# Fitting a nanobody to the helices of UPF0342 protein BK133_09445

How does a binder grip helices on which charged and oily side chains lie side by side? Covering a hydrophobic group is usually rewarded, but covering a charge strips away water that a polar partner must replace. This is the problem that our target, UPF0342 protein BK133_09445, poses for a nanobody. Every structure and outcome here is computed, and none has been confirmed by experiment.

Target sequence: MNIHDKAYELAKALKESEEANLLKLAKEAAQADAEAKSMLDDFRERQAFLQQKMMAGEEPSAEDMEKMNKLYETISANPLIGKLLDAERRFAVVFEDVNRIISDVLKSIVD

Starting nanobody: EVQLVESGGGLVQPGGSLRLSCAASGFTFSEFYMSWVRQAPGKGLEWIGRISTGGRPAYNPSLKSLVTISRDNSKNTLYLQMNSLRAEDTATYYCAKLYPFFEDGIYTYDIDYWGQGTTVTVSS

Backbone model:
């Protein structure tokens, strides 16, 4: 059994999965729509800002978190963004299952 | 509509214990990683830990001995058990929904929705 051949087969299976194809299409659709792209970029910028405050110990406010929740509610109502968020979640399940299978092998080797 | 409602906060004496709950609705709770974050008065946000869909927690190393995160997927509820509480643990505690993020070949979890918080006061 050639491990590299099996690794390329796995990569191909992931790339060709329905979950990966739906994610690719949803990302392309959201990027192609000016309103969806702008809303998603704003949401991502806000996420990054709050994450930086967590890492830096700066003073975020309850207002910052409320603004983030309100923005999430707004963007998730956009049909293109809603499809993207769902596609990301679905692909994450597949990706985490693959990672878990590999991690279990590593645990059995070093235990 | 996503909702995260924390409860169980209140006044507790130093050395005491407290269990916080977060009731989740508006999404398939069992399919998402969840997190606890806190904010002491006048301080920045502090990450407490996260928990996988299967209930495997990961903690802020500075808090690991003081907290236990668990979840009950059948009740759509996230829990934070805190023990040996100190005055510096006085804070508003927030439940957060984590979101997978795939960009530039990187896979991470970011917070996409925050609860309203529950206040814990540790005072004699």
């Amino acid at each position: 059994m050639n491990i590299h051949d099996k690794a390329y087969e796995l990569a191909k299976a992931l790339k060709e999965s329905e979950e990966a194809n739906l994610l690719k299409l949803a990302k392309e659709a959201a990027q192609a729509d000016a309103e969806a792209k702008s809303m998603l970029d704003d949401f991502r910028e806000r996420q990054a800002f709050l994450q930086q405050k967590m890492m830096a110990g700066e003073e975020p406010s309850a207002e910052d978190m409320e603004k983030m929740n309100k923005l999430y509610e707004t963007i998730s109502a956009n049909p293109l963004i809603g499809k993207l968020l769902d596609a990301e979640r679905r692909f994450a399940v597949v990706f985490e299952d693959v990672n878990r299978i590999i991690s279990d092998v590593l645990k059995s080797i070093v235990d | 509509e996503v909702q995260l409602v924390e409860s169980g906060g209140g006044l507790v004496q130093p050395g005491g214990s407290l269990r916080l709950s977060c009731a989740a609705s508006g999404f398939t709770f069992s399919e998402f990683y969840m997190s606890w974050v806190r904010q002491a008065p006048g301080k920045g946000l502090e990450w407490i830990g996260r928990i996988s869909t299967g209930g495997r927690p990961a903690y802020n190393p500075s808090l690991k001995s003081l907290v236990t995160i668990s979840r009950d997927n059948s009740k759509n509820t996230l829990y934070l058990q805190m023990n040996s509480l100190r005055a510096e643990d006085t804070a508003t505690y927030y439940c957060a929904k984590l979101y997978p993020f795939f960009e530039d070949g990187i896979y991470t979890y970011d917070i996409d929705y925050w609860g309203q918080g529950t206040t814990v006061t540790v005072s004699s």

Residues are numbered sequentially along each chain, without an antibody scheme. All mutations are in the binder, and each mutant is built on, and compared with, the best design so far.

## Mutant 1

Problem: Do Y33L in CDR1 and Y99F in CDR3 favour binding or disfavour it?

Solution: Neither, the prediction suggests, so we keep the starting design. Both mutations remove a hydroxyl, but neither the start nor the mutant docks reliably, which leaves no contacts to interpret.

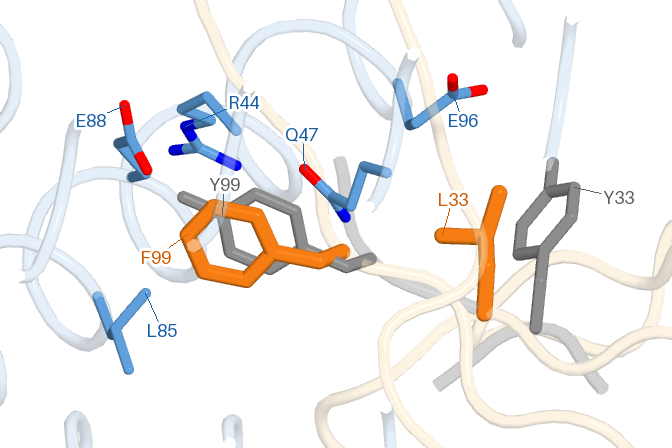
Y99F and Y33L, with old side chains gray, new ones orange, and target Arg44, Gln47, Leu85, Glu88 and Glu96 blue. Throughout, dashed lines are the polar contacts of just the one model drawn; the text follows the consensus of the predictions, so the two can differ.

## Mutant 2

Problem: Does the CDR3 pair F102L and D110I enhance binding to the target?

Solution: Yes, it enhances predicted binding, and both mutations are carried forward. A defined pose appears, with binder Ile110 resting against target Gln47, while binder Leu102 has no consistent partner. Replacing a carboxylate with a hydrocarbon may make position 110 easier to bury, but we cannot divide the credit.

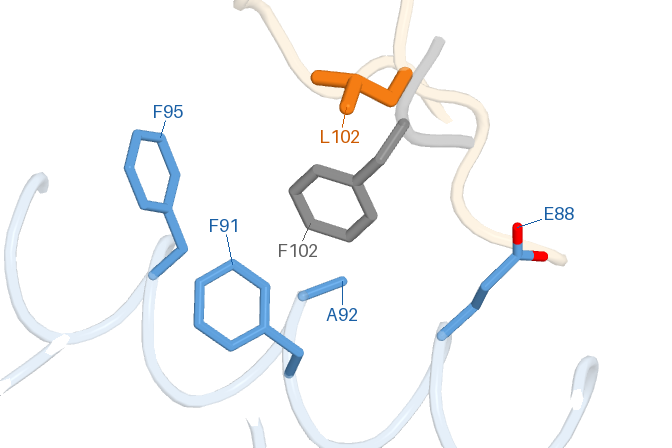
F102L with target Glu88, Phe91, Ala92 and Phe95.

## Mutant 3

Problem: What's the likely effect of Y99F, P100Y, Y109H and D112S, all in CDR3?

Solution: Likely a loss in predicted binding. Binder Tyr99 hydrogen-bonds to target Arg44 and Glu88, whereas phenylalanine only leans on target Phe43 and Leu85. The other positions keep their partners, and binder His109 gains a hydrogen bond to target Glu96. The missing hydroxyl at 99 is a plausible cause, though not an isolated one.

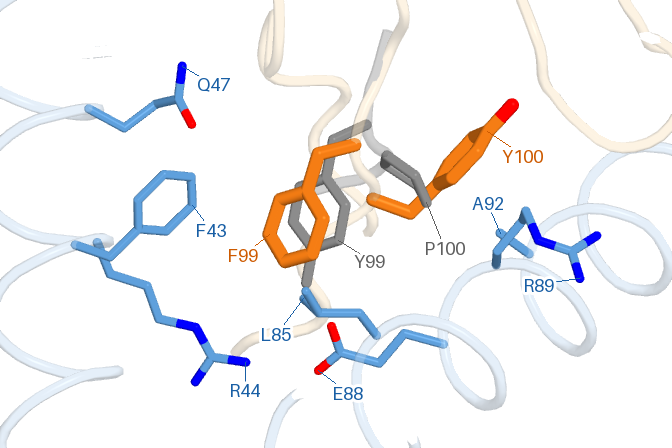
Y99F and P100Y with target Phe43, Arg44, Leu85, Glu88, Arg89 and Ala92.

## Mutant 4

Problem: Pick the word for binding with Y33F, Y99R, P100A and Y113R: stronger or weaker?

Solution: Weaker, as modelled, and the pose becomes uncertain. Arginines replace two CDR3 tyrosines that hydrogen-bond to the target, and alanine replaces a proline lying against target Arg89 and Ala92. Any of these could contribute.

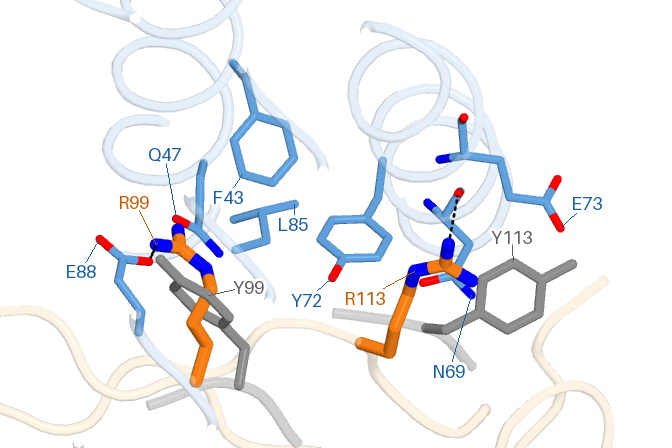
Y99R and Y113R with target Asn69, Tyr72, Glu73, Leu85 and Glu88.

## Mutant 5

Problem: Do E31S, F32K, Y33N and Y113F favour binding or disfavour it?

Solution: They strongly disfavour predicted binding, and no dependable pose remains. In CDR1, binder Glu31 normally forms a salt bridge with target Arg89, which binder Phe32 also touches. Removing the acid and adding a lysine may turn attraction into repulsion. Position 113 also loses the hydroxyl that can bond to target Glu73, so the cause is unresolved.

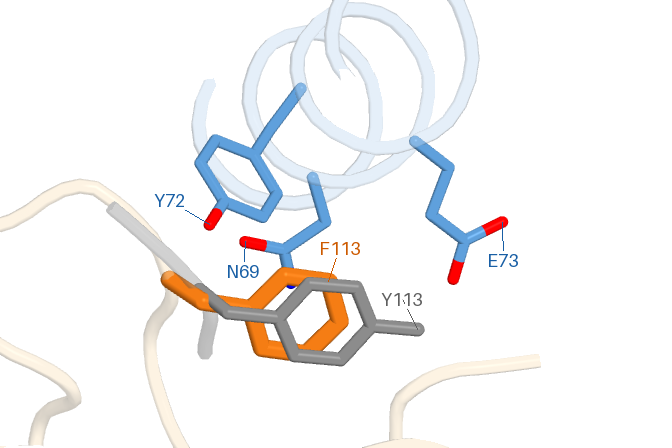
Y113F with target Asn69, Tyr72 and Glu73.

## Mutant 6

Problem: Does Y113R alone enhance binding?

Solution: No, it reduces predicted binding. At the end of CDR3, binder Tyr113 lies across target Asn69, Tyr72 and Glu73, hydrogen-bonding to the last. We might expect arginine to pair with that glutamate, yet the nanobody no longer docks convincingly. Opposite charge apparently cannot replace the ring's fit.

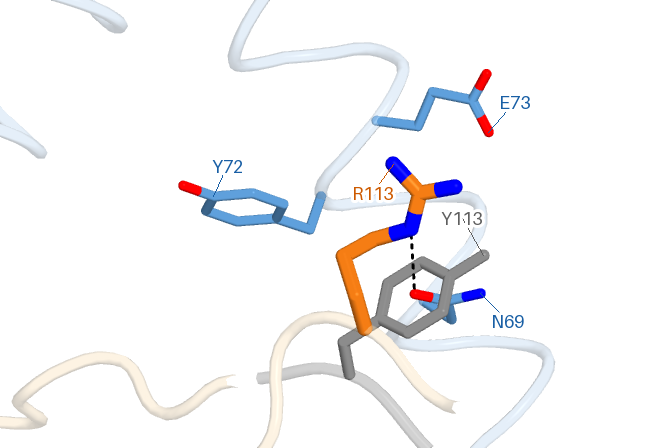
Y113R with target Asn69, Tyr72 and Glu73.

## Mutant 7

Problem: What's the likely effect of Y99N, P100V, I111H and D112W?

Solution: A loss in binding is predicted, with no trustworthy pose. Asparagine may be too short to reach target Arg44 and Glu88, and tryptophan may crowd target Tyr72. With four CDR3 positions changed together, both ideas remain guesses.

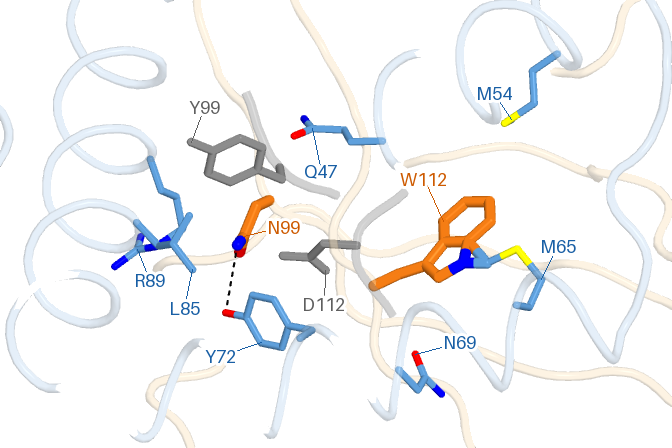
Y99N and D112W with target Gln47, Met54, Met65, Tyr72, Leu85 and Arg89.

## Mutant 8

Problem: Is binding with Y33R stronger or weaker?

Solution: Weaker, by prediction. Binder Tyr33 in CDR1 only grazes target Glu96, while arginine forms a salt bridge with it, and contacts are gained elsewhere too. The contacts therefore do not explain the loss. Remember that an ion pair need not repay the cost of shedding water.

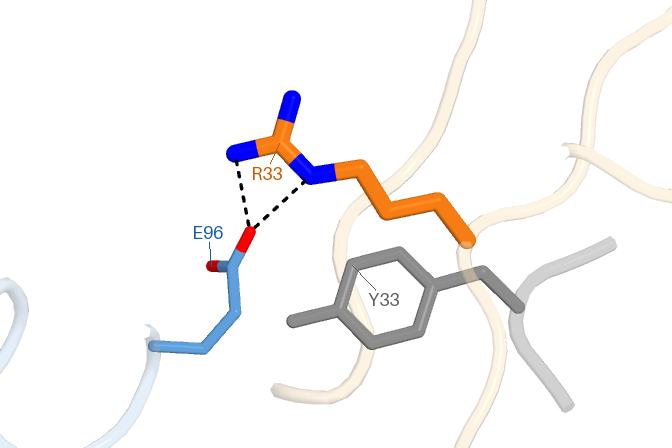
Y33R with target Glu96.

## Mutant 9

Problem: Do Y107I and D112N in CDR3 favour binding or disfavour it?

Solution: Neither, it seems from the prediction, and we keep neither. Binder Ile107 covers target Ala92 and Phe95 as the tyrosine does, suggesting that nonpolar contact suffices there. Binder Asn112 adds a hydrogen bond to target Tyr72 without evident net benefit.

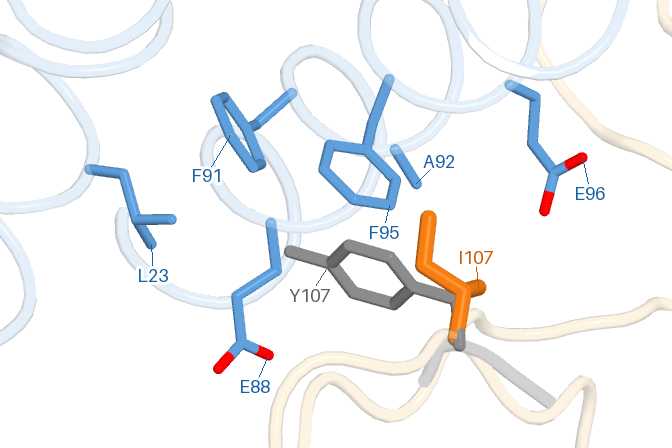
Y107I with target Leu23, Phe91, Ala92 and Phe95.

## Mutant 10

Problem: Does P100N enhance binding to the target?

Solution: No, modelled binding falls and the docking becomes unreliable. Binder Pro100 sits against target Arg89 and Ala92. Its compact ring restricts the backbone and may hold CDR3 in a useful shape, which a flexible, polar asparagine would struggle to do.

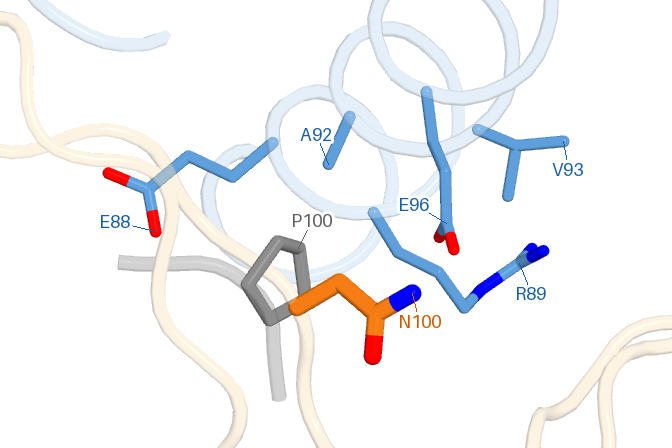
P100N with target Glu88, Arg89, Ala92, Val93 and Glu96.

## Mutant 11

Problem: What's the likely effect of R56Y in CDR2 with D112I in CDR3?

Solution: Likely no real change in computed binding, so neither is retained. Binder Tyr56 removes a positive charge near target Lys107 and hydrogen-bonds to target Arg100, while binder Ile112 still meets target Tyr72. But the pose shifts, parting binder Tyr99 from target Arg44 and binder Tyr94 from target Met65. Gains and losses may cancel.

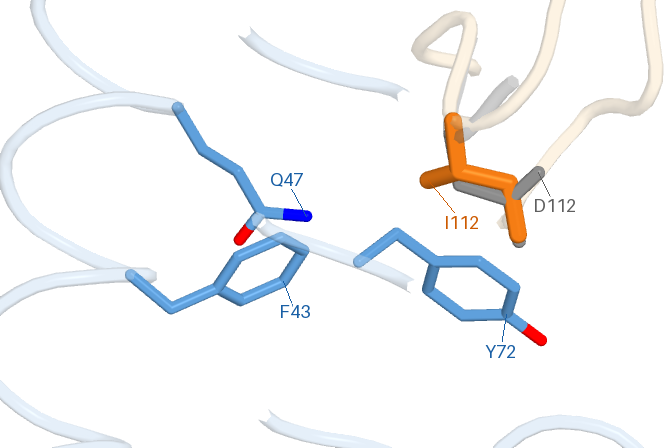
D112I with target Phe43, Gln47 and Tyr72.

## Mutant 12

Problem: Pick the word for binding with F32M, G105R, I110L and Y113M: stronger or weaker?

Solution: Weaker, as computed. Binder Met32 and Leu110 preserve the contacts at their positions, and binder Arg105 finds no lasting partner. Binder Met113 still spans target Asn69, Tyr72 and Glu73 but loses the hydrogen bond to Glu73. That loss, or the removal of two aromatic rings, may be responsible.

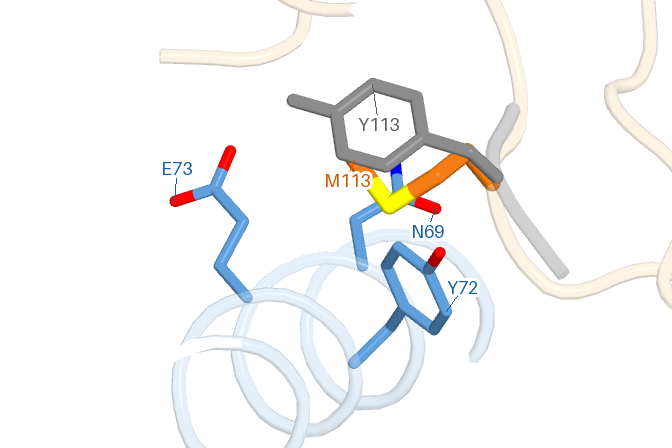
Y113M with target Asn69, Tyr72 and Glu73.

## Mutant 13

Problem: Does Y109E in CDR3 favour binding or disfavour it?

Solution: Neither, as modelled, and the best design so far stands. Binder Tyr109 rests on target Glu96, whereas the like-charged glutamate makes no stable contact. Either that packing matters little here, or new contacts compensate, such as binder Leu102 against target Phe91.

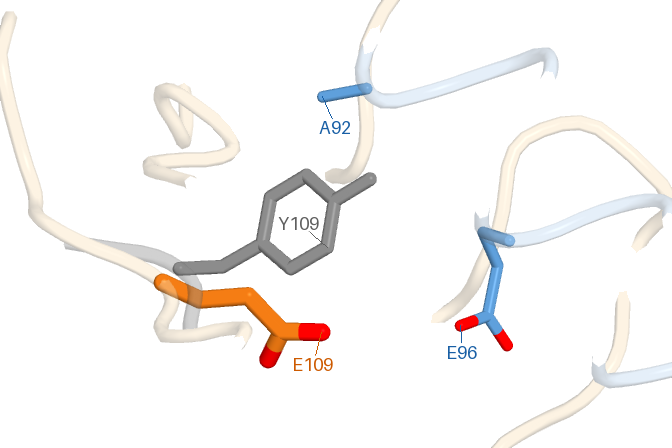
Y109E with target Ala92 and Glu96.

## Mutant 14

Problem: Does combining F32M with Y113R enhance binding?

Solution: No, it greatly reduces predicted binding and leaves no clear pose. The fall is larger than with Y113R alone, which suggests that F32M adds a cost in this setting. Methionine offers target Arg89 neither an aromatic face nor an opposite charge.

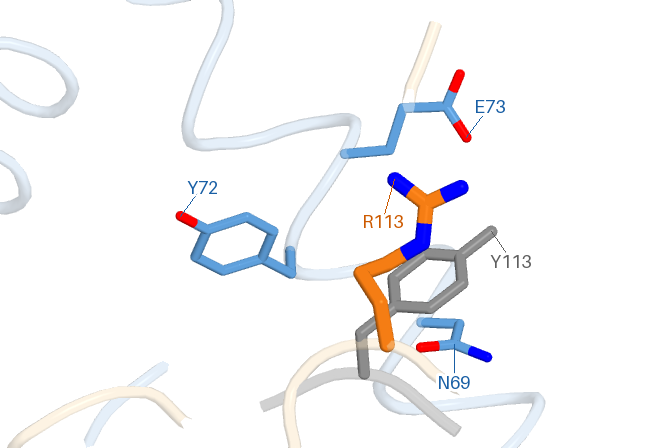
Y113R with target Asn69, Tyr72 and Glu73.

## Mutant 15

Problem: What's the likely effect of F32D, Y99E, Y107F and D112A?

Solution: Likely a large gain in predicted binding, and all four enter the best design so far. Binder Asp32 and Glu99 both form salt bridges with target Arg89, while binder Glu31 loses its own. Position 99 exchanges hydrogen bonds to target Arg44 and Glu88 for one to target Tyr72. Binder Phe107 reaches target Phe91 as well as Ala92 and Phe95, and binder Ala112 touches target Tyr72 without bringing a charge. Flanking the arginine with acids is an appealing explanation, but no mutation is tested separately.

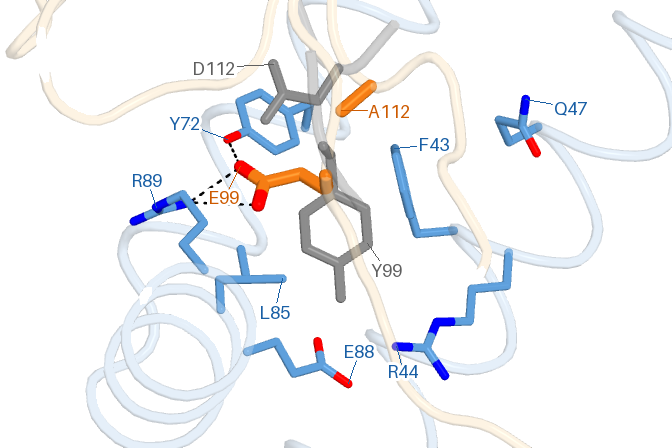
Y99E and D112A with target Arg44, Tyr72, Leu85, Glu88 and Arg89.

## Mutant 16

Problem: Is binding with I106G in CDR3 stronger or weaker?

Solution: Stronger, by prediction, and we carry it forward. Neither residue at 106 consistently touches the target. Nearby, however, binder Phe101 gains contact with target Leu40 and Leu85, and binder Leu102 with target Phe91. Glycine's backbone freedom may let the loop seat these hydrophobic side chains more closely.

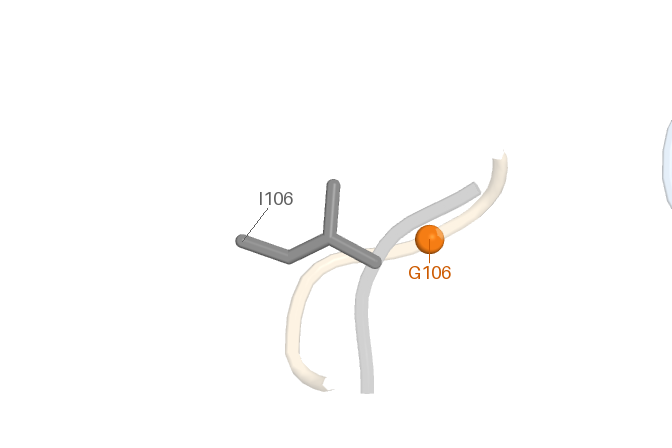
I106G, with no target residue near enough to be drawn.

## Mutant 17

Problem: Do Y109W and Y113T in CDR3 favour binding or disfavour it?

Solution: They disfavour modelled binding. Position 109 trades its current hydrogen bond to target Glu96 for contact with target Ala92. Binder Thr113 only skims target Asn69 and Tyr72, where tyrosine covers both and Glu73 too. Binder Lys97 also loses its packing against target Tyr72. Threonine is probably too small, although either mutation could contribute.

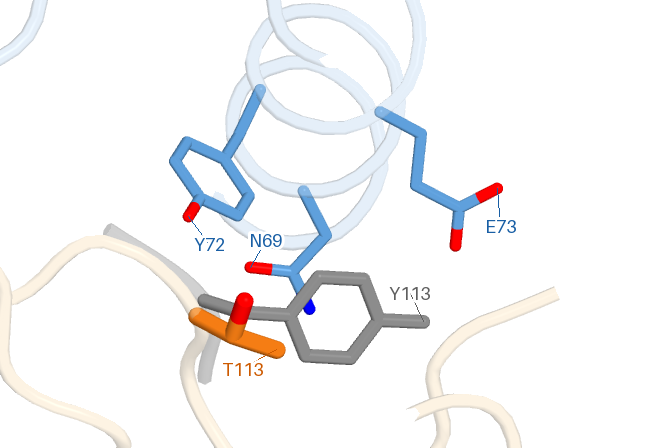
Y113T with target Asn69, Tyr72 and Glu73.

## Mutant 18

Problem: Does F101N in CDR3 enhance binding?

Solution: No, it reduces predicted binding, so phenylalanine stays. The ring nestles among target Leu40, Arg44, Leu85 and Glu88, whereas asparagine offers only a hydrogen bond to that arginine. Binder Glu103 also loses its salt bridge to target Arg44, and binder Leu102 its backbone hydrogen bond to target Lys27. The ring seems to anchor its neighbours as well.

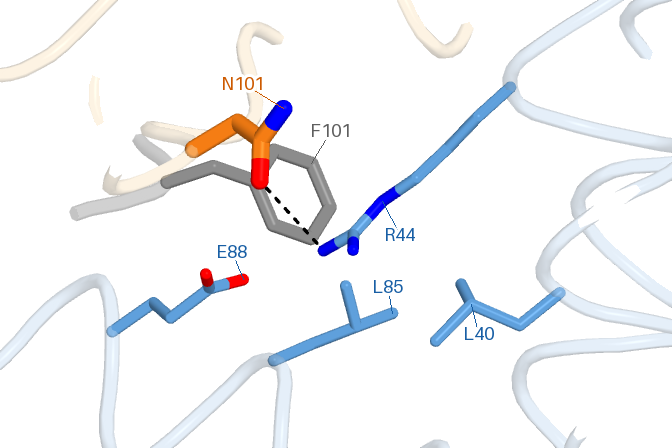
F101N with target Leu40, Arg44, Leu85 and Glu88.

## What this target wants

The best design overall is mutant 16, predicted to bind far better than the start. It carries F32D, Y99E, F102L, I106G, Y107F, D110I and D112A.

Its sequence: EVQLVESGGGLVQPGGSLRLSCAASGFTFSEDYMSWVRQAPGKGLEWIGRISTGGRPAYNPSLKSLVTISRDNSKNTLYLQMNSLRAEDTATYYCAKLEPFLEDGGFTYIIAYWGQGTTVTVSS

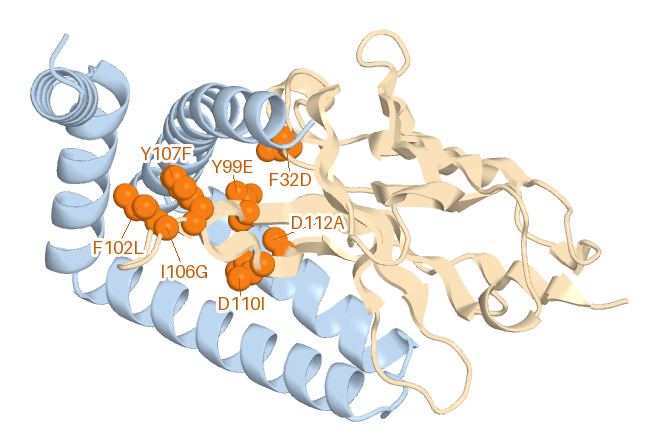
The whole final complex, with the target pale blue, the binder pale orange, and side chains that differ from the start as orange spheres.

The predictions favour a CDR3 that supplies shaped, largely nonpolar surfaces. Single mutations give the clearest support to binder Pro100, Phe101 beside target Leu40 and Leu85, Tyr113 across target Asn69, Tyr72 and Glu73, and a flexible Gly106. Grouped mutations support acids at binder positions 32 and 99 facing target Arg89, hydrophobic residues at 102 and 107 around target Phe91, and isoleucine at 110, which ends up against target Phe43. Binder position 112 appears tolerant.

In the modelled complex, binder Tyr33, Arg50 and Tyr109 provide polar partners for target Glu96. The binder's framework residues Leu45, Tyr94 and Trp114 cover target methionines, though no mutant tests them.

The predictions disfavour asparagine at binder positions 100 and 101, and arginine at 33 and 113 even with a target glutamate nearby. On these helices, they favour preserving the well-seated rings and matching charges around them.